# Varying a minibinder against a bacterial histidine kinase

The target is a bacterial histidine kinase, possibly a single domain of it.

Target sequence: MQKLKARDIMTRPVVSARENASARDVAMQLLCGLYSGMPVTNQKGEVTGVITEHDLLKAVKGGKELVRVTAGDIMTRDVITVSADTPIDKVAEILMDKNIIRVPVTQDGKLTGVVSRCDILRSYMEPEFITHL

Starting binder: GRAELVARFERDAERIAREYGLEDDDYSLTLTEEPLNSARLFTQEITVGGGTWFFNFPYFTEDEAEEALAALLAFALRVFRIAAERFALRRQ

In silico complex, binder last:
């Protein structure tokens, strides 16, 4: 039985914004890159939050000018991450139990990738097609 | 190899910057590589005006390094073009 880890299936490259990045620039990047969100990191490259289209829309509805606020000002700070060494079964449990679509992956405190529900599903299908011992 | 990929990326980014009228002080490009536990991590930082983005791509075996770097830089260049275009539009 082969035990895959987050590092084996994660999406890379991953794009992130620094906390002091303009929310306007983040919004443009999400729209142009077709992402629904991206991780936010501190100067050390550690994940401190996630900023999403929902966070941006909430800020605008609340009267904020996106050019005048930063990612850190409006991001979701209650972020769940997993280690690159986390077994994919555990990652799947986290995604399902927390009802989240994707989770940032870290190694040695640094952002290294992202795992989505789609990445998990793909990993189950590929091993079953190629090899299963 | 790696040096050629970085040089091409920087030339392409400079061409984009000229296309949109960015001056040297309007942007920066910084590539770093650092070891992690059982991997190595490429990080490309891009700054355009007030926007800063980081592109992270880990690789786990040396034979993956060049492909990882190429994919990272291609993605970063696409974002750089978008950022440069938006920066230029703000100045109009």
């Amino acid at each position: 039985m082969q035990k895959l880890k987050a590092r084996d299936i994660m999406t890379r490259p991953v794009v992130s914004a620094r906390e002091n990045a303009s929310a306007r620039d983040v919004a443009m990047q999400l729209l142009c890159g077709l992402y629904s969100g991206m991780p936010v990191t501190n100067q050390k490259g550690e994940v401190t939050g996630v900023i999403t289209e929902h966070d941006l829309l909430k800020a605008v509805k609340g009267g904020k000018e996106l050019v005048r606020v930063t990612a850190g000002d409006i991001m979701t700070r209650d972020v769940i991450t997993v280690s690159a060494d986390t077994p994919i079964d555990k990652v799947a449990e986290i995604l399902m139990d927390k009802n989240i679509i994707r989770v940032p992956v870290t190694q040695d405190g640094k952002l290294t990738g992202v795992v989505s529900r789609c990445d998990i599903l793909r990993s189950y299908m590929e091993p079953e097609f190629i090899t299963h011992l | 190899g790696r040096a050629e990929l970085v040089a091409r990326f920087e030339r392409d980014a400079e061409r984009i910057a000229r296309e949109y009228g960015l001056e040297d002080d309007d942007y920066s490009l910084t590539l770093t590589e650092e070891p992690l536990n059982s991997a190595r991590l490429f990080t490309q930082e891009i700054t355009v005006g007030g926007g800063t983005w980081f592109f992270n791509f880990p690789y786990f075996t040396e034979d993956e390094a060049e492909e990882a770097l190429a994919a990272l830089l291609a993605f970063a260049l696409r974002v750089f073009r978008i950022a440069a275009e938006r920066f230029a539009l703000r100045r109009q």

Every structure and outcome here is a computer prediction, not a laboratory measurement.

## Round 1: F54E

Problem: Binder Phe54, on strand 3, pairs its backbone with target Ser16 and rests against target Arg18. Would glutamate suit that arginine?

Solution: F54E ranks worse than the start, which remains the working design. No reliable bound arrangement emerges. Despite the opposite charges, glutamate may support this strand less well than a hydrophobic residue does.

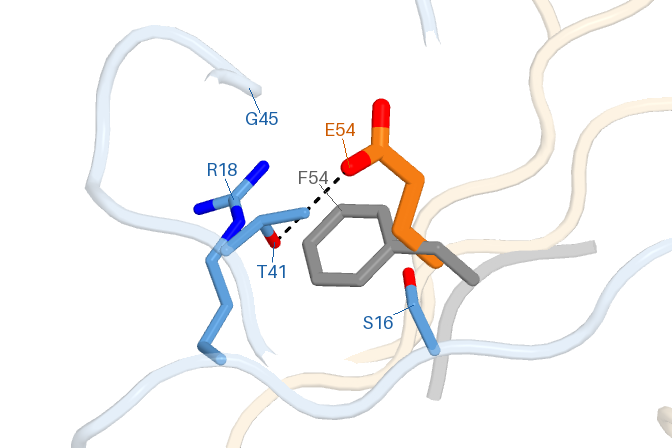
F54E beside target Ser16 and Arg18, with the old side chain gray, the new one orange and target residues blue. Only one of the repeated predictions is pictured each time, with dashes for its possible hydrogen bonds; the text counts only contacts that most of the models share.

## Round 2: G50L+F57R

Problem: Binder loop residue Gly50 grazes target Asp25, while Phe57 on strand 3 lies against target Arg12 and Pro13. What do leucine and arginine do in their places?

Solution: The pair is a large predicted loss, and the binder cannot be placed with confidence. Arg57 might repel target Arg12, or the loop might need glycine's flexibility.

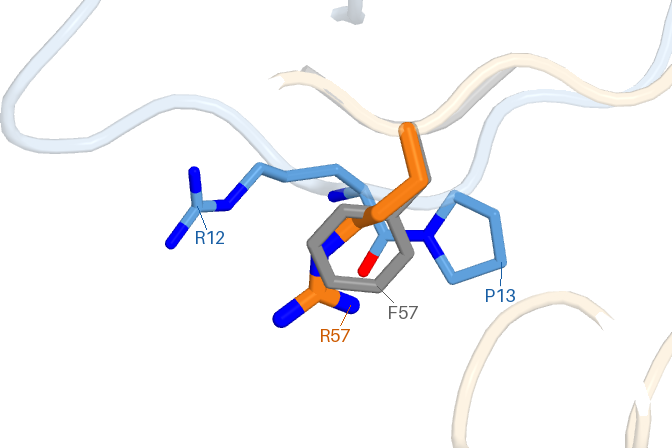
F57R near target Arg12 and Pro13, with the variant overlaid on the earlier design's pose.

## Round 3: L41G

Problem: Leu41, on binder strand 2, only brushes target Lys110, Leu111 and Thr112. Does its side chain matter?

Solution: Removing it is predicted to be damaging and leaves the complex uncertain. Such light contacts hardly explain this; glycine may instead destabilize the binder's sheet.

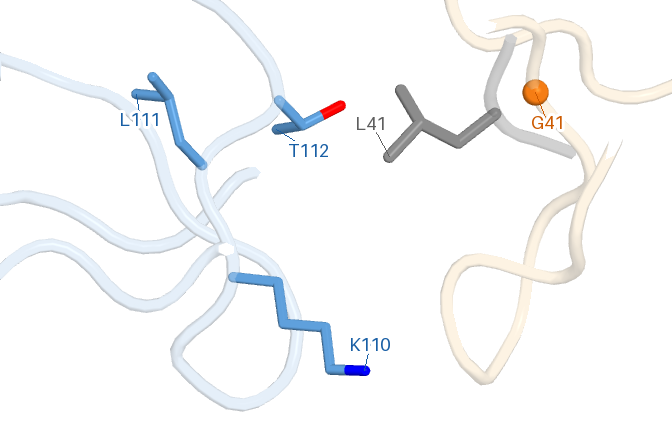
L41G near target Lys110, Leu111 and Thr112.

## Round 4: F75W

Problem: Phe75, on binder helix 2, sits against target Pro13 and Val15. How does a larger ring fare?

Solution: The calculation disfavors F75W and settles on no dependable binding geometry. Tryptophan may be too bulky for the space between helix and target.

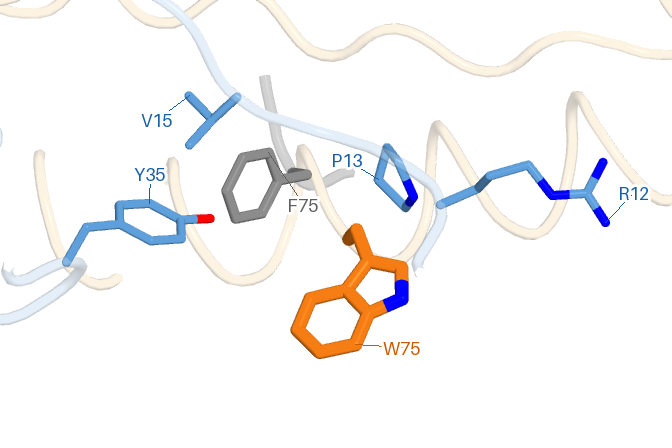
F75W among target Pro13, Val15 and Tyr35.

## Round 5: N37S

Problem: Binder loop residue Asn37 hydrogen-bonds through its backbone to target Asp108. What follows from shortening it to serine?

Solution: N37S brings a large predicted gain and enters the working design. Ser37 keeps the backbone bond and adds another hydrogen bond to Asp108, while binder Ser38 gains one to target Gln107. The small hydroxyl probably suits the nearby carboxylate and helps seat the loop.

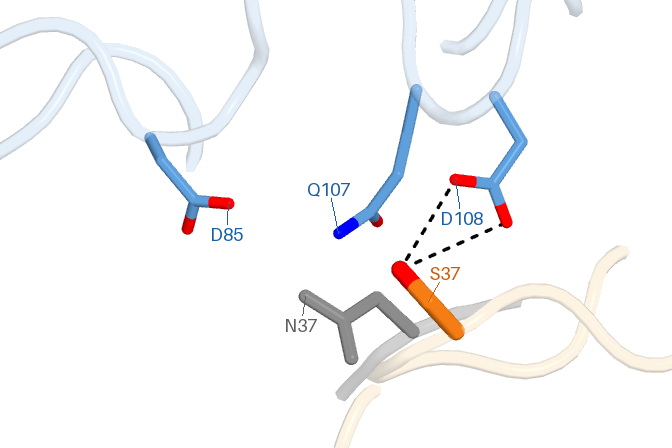
N37S with target Gln107 and Asp108.

## Round 6: T52N+F75I

Problem: The backbone of Thr52, on binder strand 3, hydrogen-bonds to target Gln29, and binder Phe75 contacts target Pro13. How do asparagine and isoleucine compare?

Solution: This variant is expected to be a weaker binder than the working design. Ile75 still meets Pro13, and binder Arg90 gains a salt bridge to target Asp25, but Asn52 loses the bond and merely skims target Arg18 and Ala21. Losing threonine's strand preference may matter, though either mutation could be responsible.

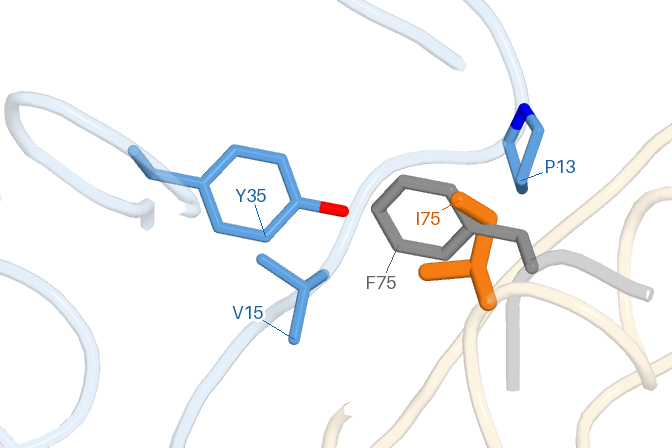
F75I near target Pro13, Val15 and Tyr35.

## Round 7: L36T+S38Q

Problem: Leu36, on binder strand 1, nestles against target Gln107, Asp108 and Lys110. Ser38, in the following loop, hydrogen-bonds to target Arg7 and Gln107. What if they become threonine and glutamine?

Solution: The design ranks far worse. Thr36 scarcely reaches Gln107 and Asp108, Gln38 bonds only to Arg7, and binder Arg86 comes near the like-charged target Arg24. Thinner packing and the missing bond probably loosen this region.

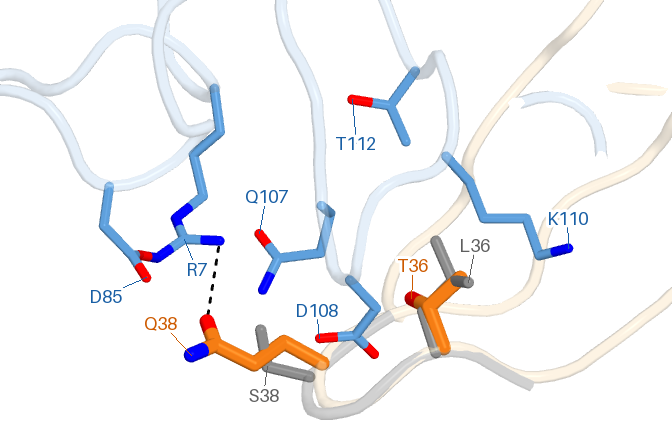
L36T+S38Q with target Arg7, Gln107, Asp108 and Lys110.

## Round 8: E34Q+P58H

Problem: Glu34, on binder strand 1, forms a salt bridge with target Lys110. Pro58, on strand 3, touches target Arg12 and Thr112, and its backbone hydrogen-bonds to Arg12. How do glutamine and histidine perform?

Solution: They are strongly disfavored by the calculation, which yields no trustworthy complex. Glutamine removes the bridge's charge, and histidine may fit poorly where compact proline sat. Their effects cannot be separated.

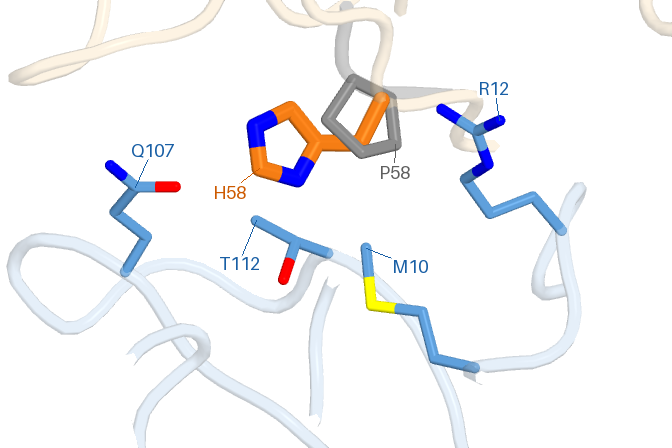
P58H near target Met10, Arg12 and Thr112.

## Round 9: F57W

Problem: Binder Phe57 lays its ring against target Arg12 and Pro13. What does tryptophan offer here?

Solution: The result is a large predicted loss. Trp57 meets the same residues, so the contacts do not explain it. Perhaps the wider ring strains the neighboring strand pairing.

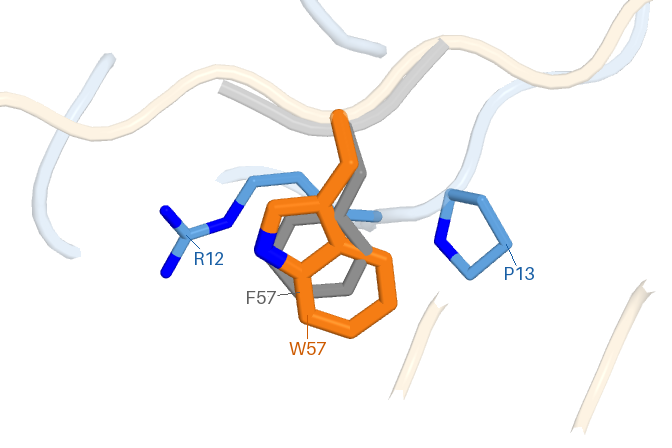
F57W against target Arg12 and Pro13.

## Round 10: N56D+F57I

Problem: Asn56, on binder strand 3, pairs backbones with target Val14 and hydrogen-bonds to the backbone of target Leu111. Its neighbor Phe57 covers target Arg12 and Pro13. What happens with aspartate and isoleucine?

Solution: The combination is predicted to be very damaging, and its placement is unresolved. Aspartate lacks asparagine's side-chain hydrogen-bond donor and isoleucine lacks a flat ring; either difference could contribute.

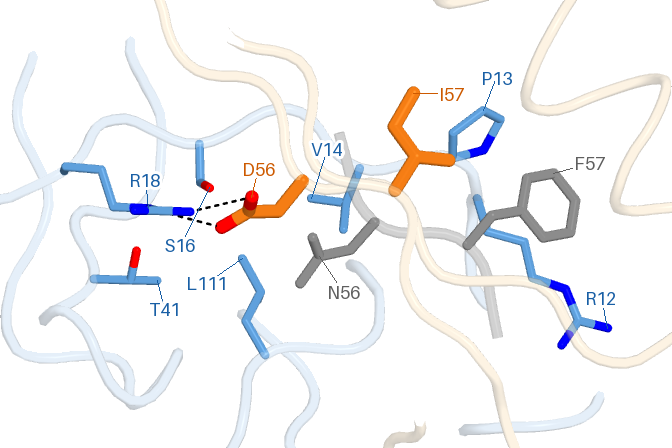
N56D+F57I with target Arg12, Pro13, Val14 and Leu111.

## Round 11: F55V

Problem: Phe55, on binder strand 3, leans on target Val15. How does the smaller valine compare?

Solution: F55V is predicted to be tolerated, ranking about the same, and is not adopted in this round. Val55 reaches target Pro13 and Val15. Binder Trp53 adds contacts with target Val26 and Met38, and binder Glu64 forms a salt bridge to target Arg12. Meanwhile, binder Ser38, Phe75 and Arg86 lose their respective interactions with target Arg7, Pro13 and Met28. These shifts plausibly cancel.

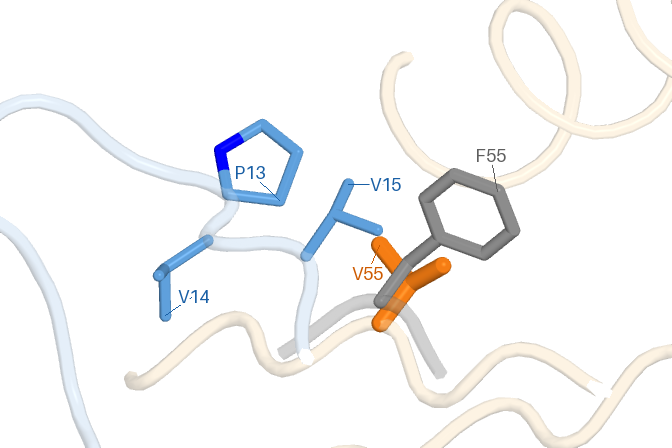
F55V alongside target Pro13, Val14 and Val15.

## Round 12: A39R

Problem: Ala39, on binder strand 2, makes glancing contact with target Gln107. What does a long, charged side chain bring?

Solution: A much weaker binder is expected, with no well-defined bound position. Arginine may crowd the adjoining loop that holds Gln107 and Asp108 of the target.

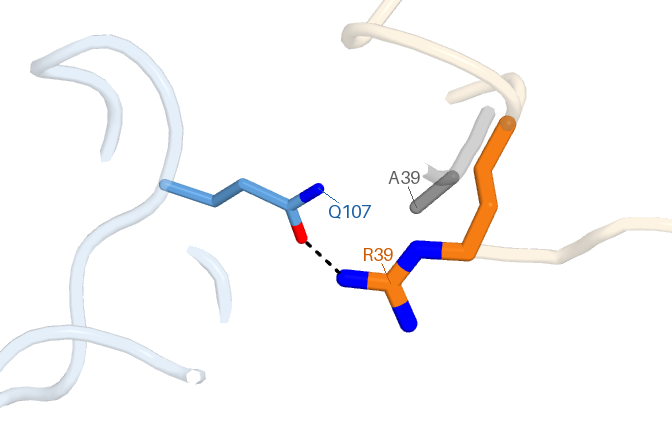
A39R next to target Gln107.

## Round 13: T52L+F57Y

Problem: Binder Thr52 has a backbone hydrogen bond to target Gln29, and binder Phe57 rests on target Arg12 and Pro13. Where do leucine and tyrosine leave the design?

Solution: It ranks worse. Tyr57 preserves the ring's contacts, while Leu52 loses the bond and only brushes target Arg18, Asn20 and Gln29. As in round 6, losing threonine may unsettle the strand, but tyrosine's hydroxyl could also carry a cost.

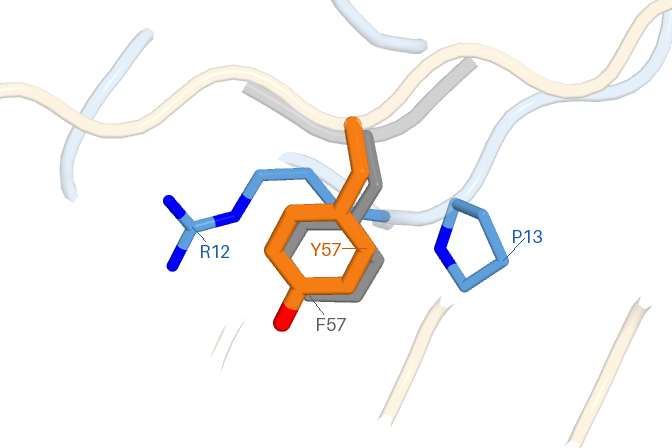
F57Y beside target Arg12 and Pro13.

## Round 14: F54V

Problem: Binder Phe54 pairs with the backbone of target Ser16 and contacts target Arg18. How does valine fare here?

Solution: F54V is favored by the calculation and joins N37S in the working design. Val54 keeps both interactions, and binder Glu45 gains a salt bridge to Arg18. Binder Asn56 now lies against target Val14, trading its bond to target Leu111 for one to the Val14 backbone. Unlike glutamate, valine is hydrophobic and favors strands, and its small size may let Glu45 approach Arg18.

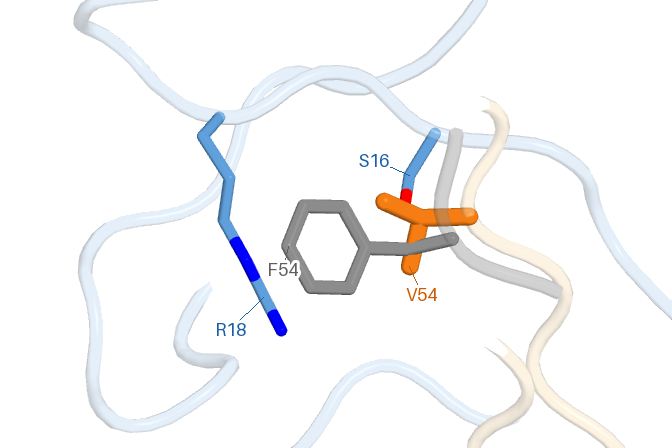
F54V with target Ser16 and Arg18.

## Round 15: P58H+F60Q

Problem: Binder Pro58 now contacts target Met10, Arg12 and Thr112, keeping its backbone bond to Arg12. Phe60, in the next loop, covers target Arg7, Met10 and Arg12. Do the more polar histidine and glutamine suit this patch?

Solution: Together they give a large predicted loss and no credible docking. The patch probably prefers nonpolar partners for its methionine and arginine stems. Both variants containing P58H rank far worse, but neither isolates it.

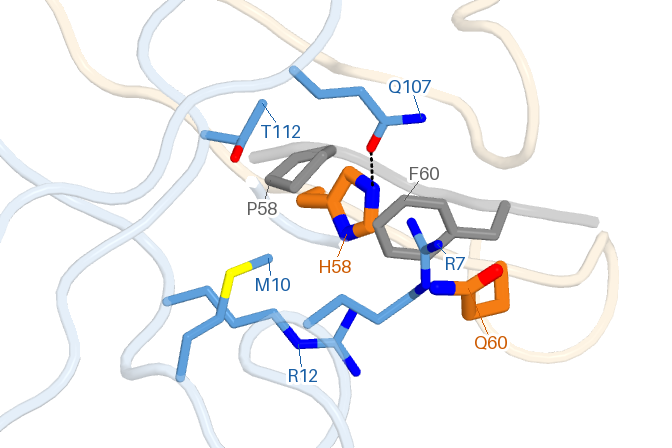
P58H+F60Q near target Arg7, Met10, Arg12 and Thr112.

## Round 16: F55V+F75E

Problem: Binder Phe55 touches target Pro13 and Val15, and binder Phe75 also meets Pro13. What comes of exchanging these rings for valine and glutamate?

Solution: The pair is predicted to be advantageous, and both mutations are kept. Each new residue contacts Pro13 and Val15, and Glu75 hydrogen-bonds to target Tyr35. Binder Thr52 gives up target Gln29 to pair backbones with and rest against target Arg18, while binder Trp53 reaches target Ala17. Binder Leu36 loses its packing with target Lys110, and binder Asn56 its extra bond to target Val14.

Glutamate, slimmer than tryptophan and polar unlike isoleucine, may combine packing with a well-placed hydrogen bond. The longer strand pairing may help too. F55V alone was neutral, which hints at a role for Glu75, but that test preceded F54V, so the credit stays with the pair.

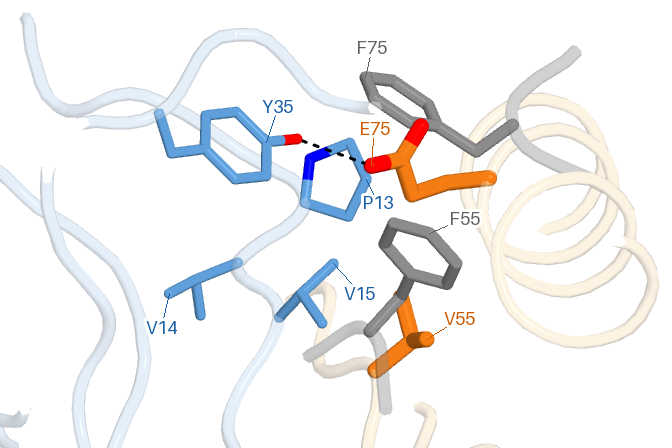
F55V+F75E with target Pro13, Val15 and Tyr35.

## The resulting design

The best design overall carries N37S+F54V+F55V+F75E and ranks far better than the start, with a confidently predicted interface.

Final sequence: GRAELVARFERDAERIAREYGLEDDDYSLTLTEEPLSSARLFTQEITVGGGTWVVNFPYFTEDEAEEALAALLAEALRVFRIAAERFALRRQ

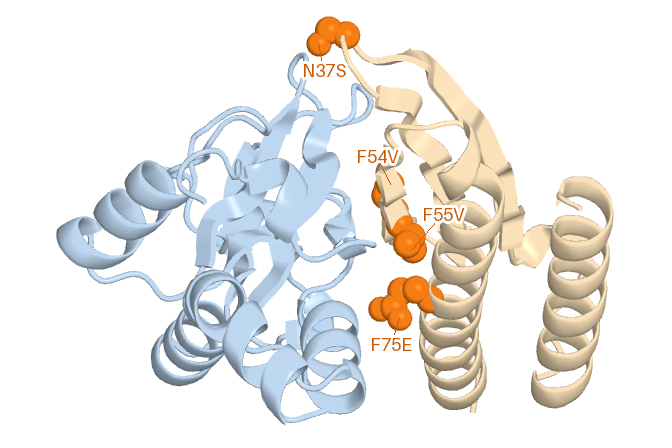
The whole final complex, with the target pale blue, the binder pale orange and side chains that differ from the start as orange spheres.

## What this target wants from a binder

The predictions favor a binder strand whose positions 52, 54 and 56 pair with the backbones of target Arg18, Ser16 and Val14. Threonine at 52, valines at 54 and 55, and asparagine at 56 suit this arrangement, with Trp53 spreading over the neighboring target helix. Phe57, Pro58 and Phe60 supply nonpolar rings around target Met10, Arg12 and Pro13.

Near target Gln107 and Asp108, they favor a small hydroxyl at 37, alongside Leu36 and Ser38. Glutamate at 75, together with Val55, suits the surface beside target Tyr35. Binder Glu34, Glu45 and Arg90 form modelled salt bridges with target Lys110, Arg18 and Asp25, respectively.

The predictions argue against tryptophan at 57 or 75, glutamate at 54, arginine at 39 and glycine at 41. They also disfavor the replacements tried at 34, 36, 38, 50, 52, 56, 58 and 60, along with the others at 57 and isoleucine at 75, although that evidence comes only from paired mutations.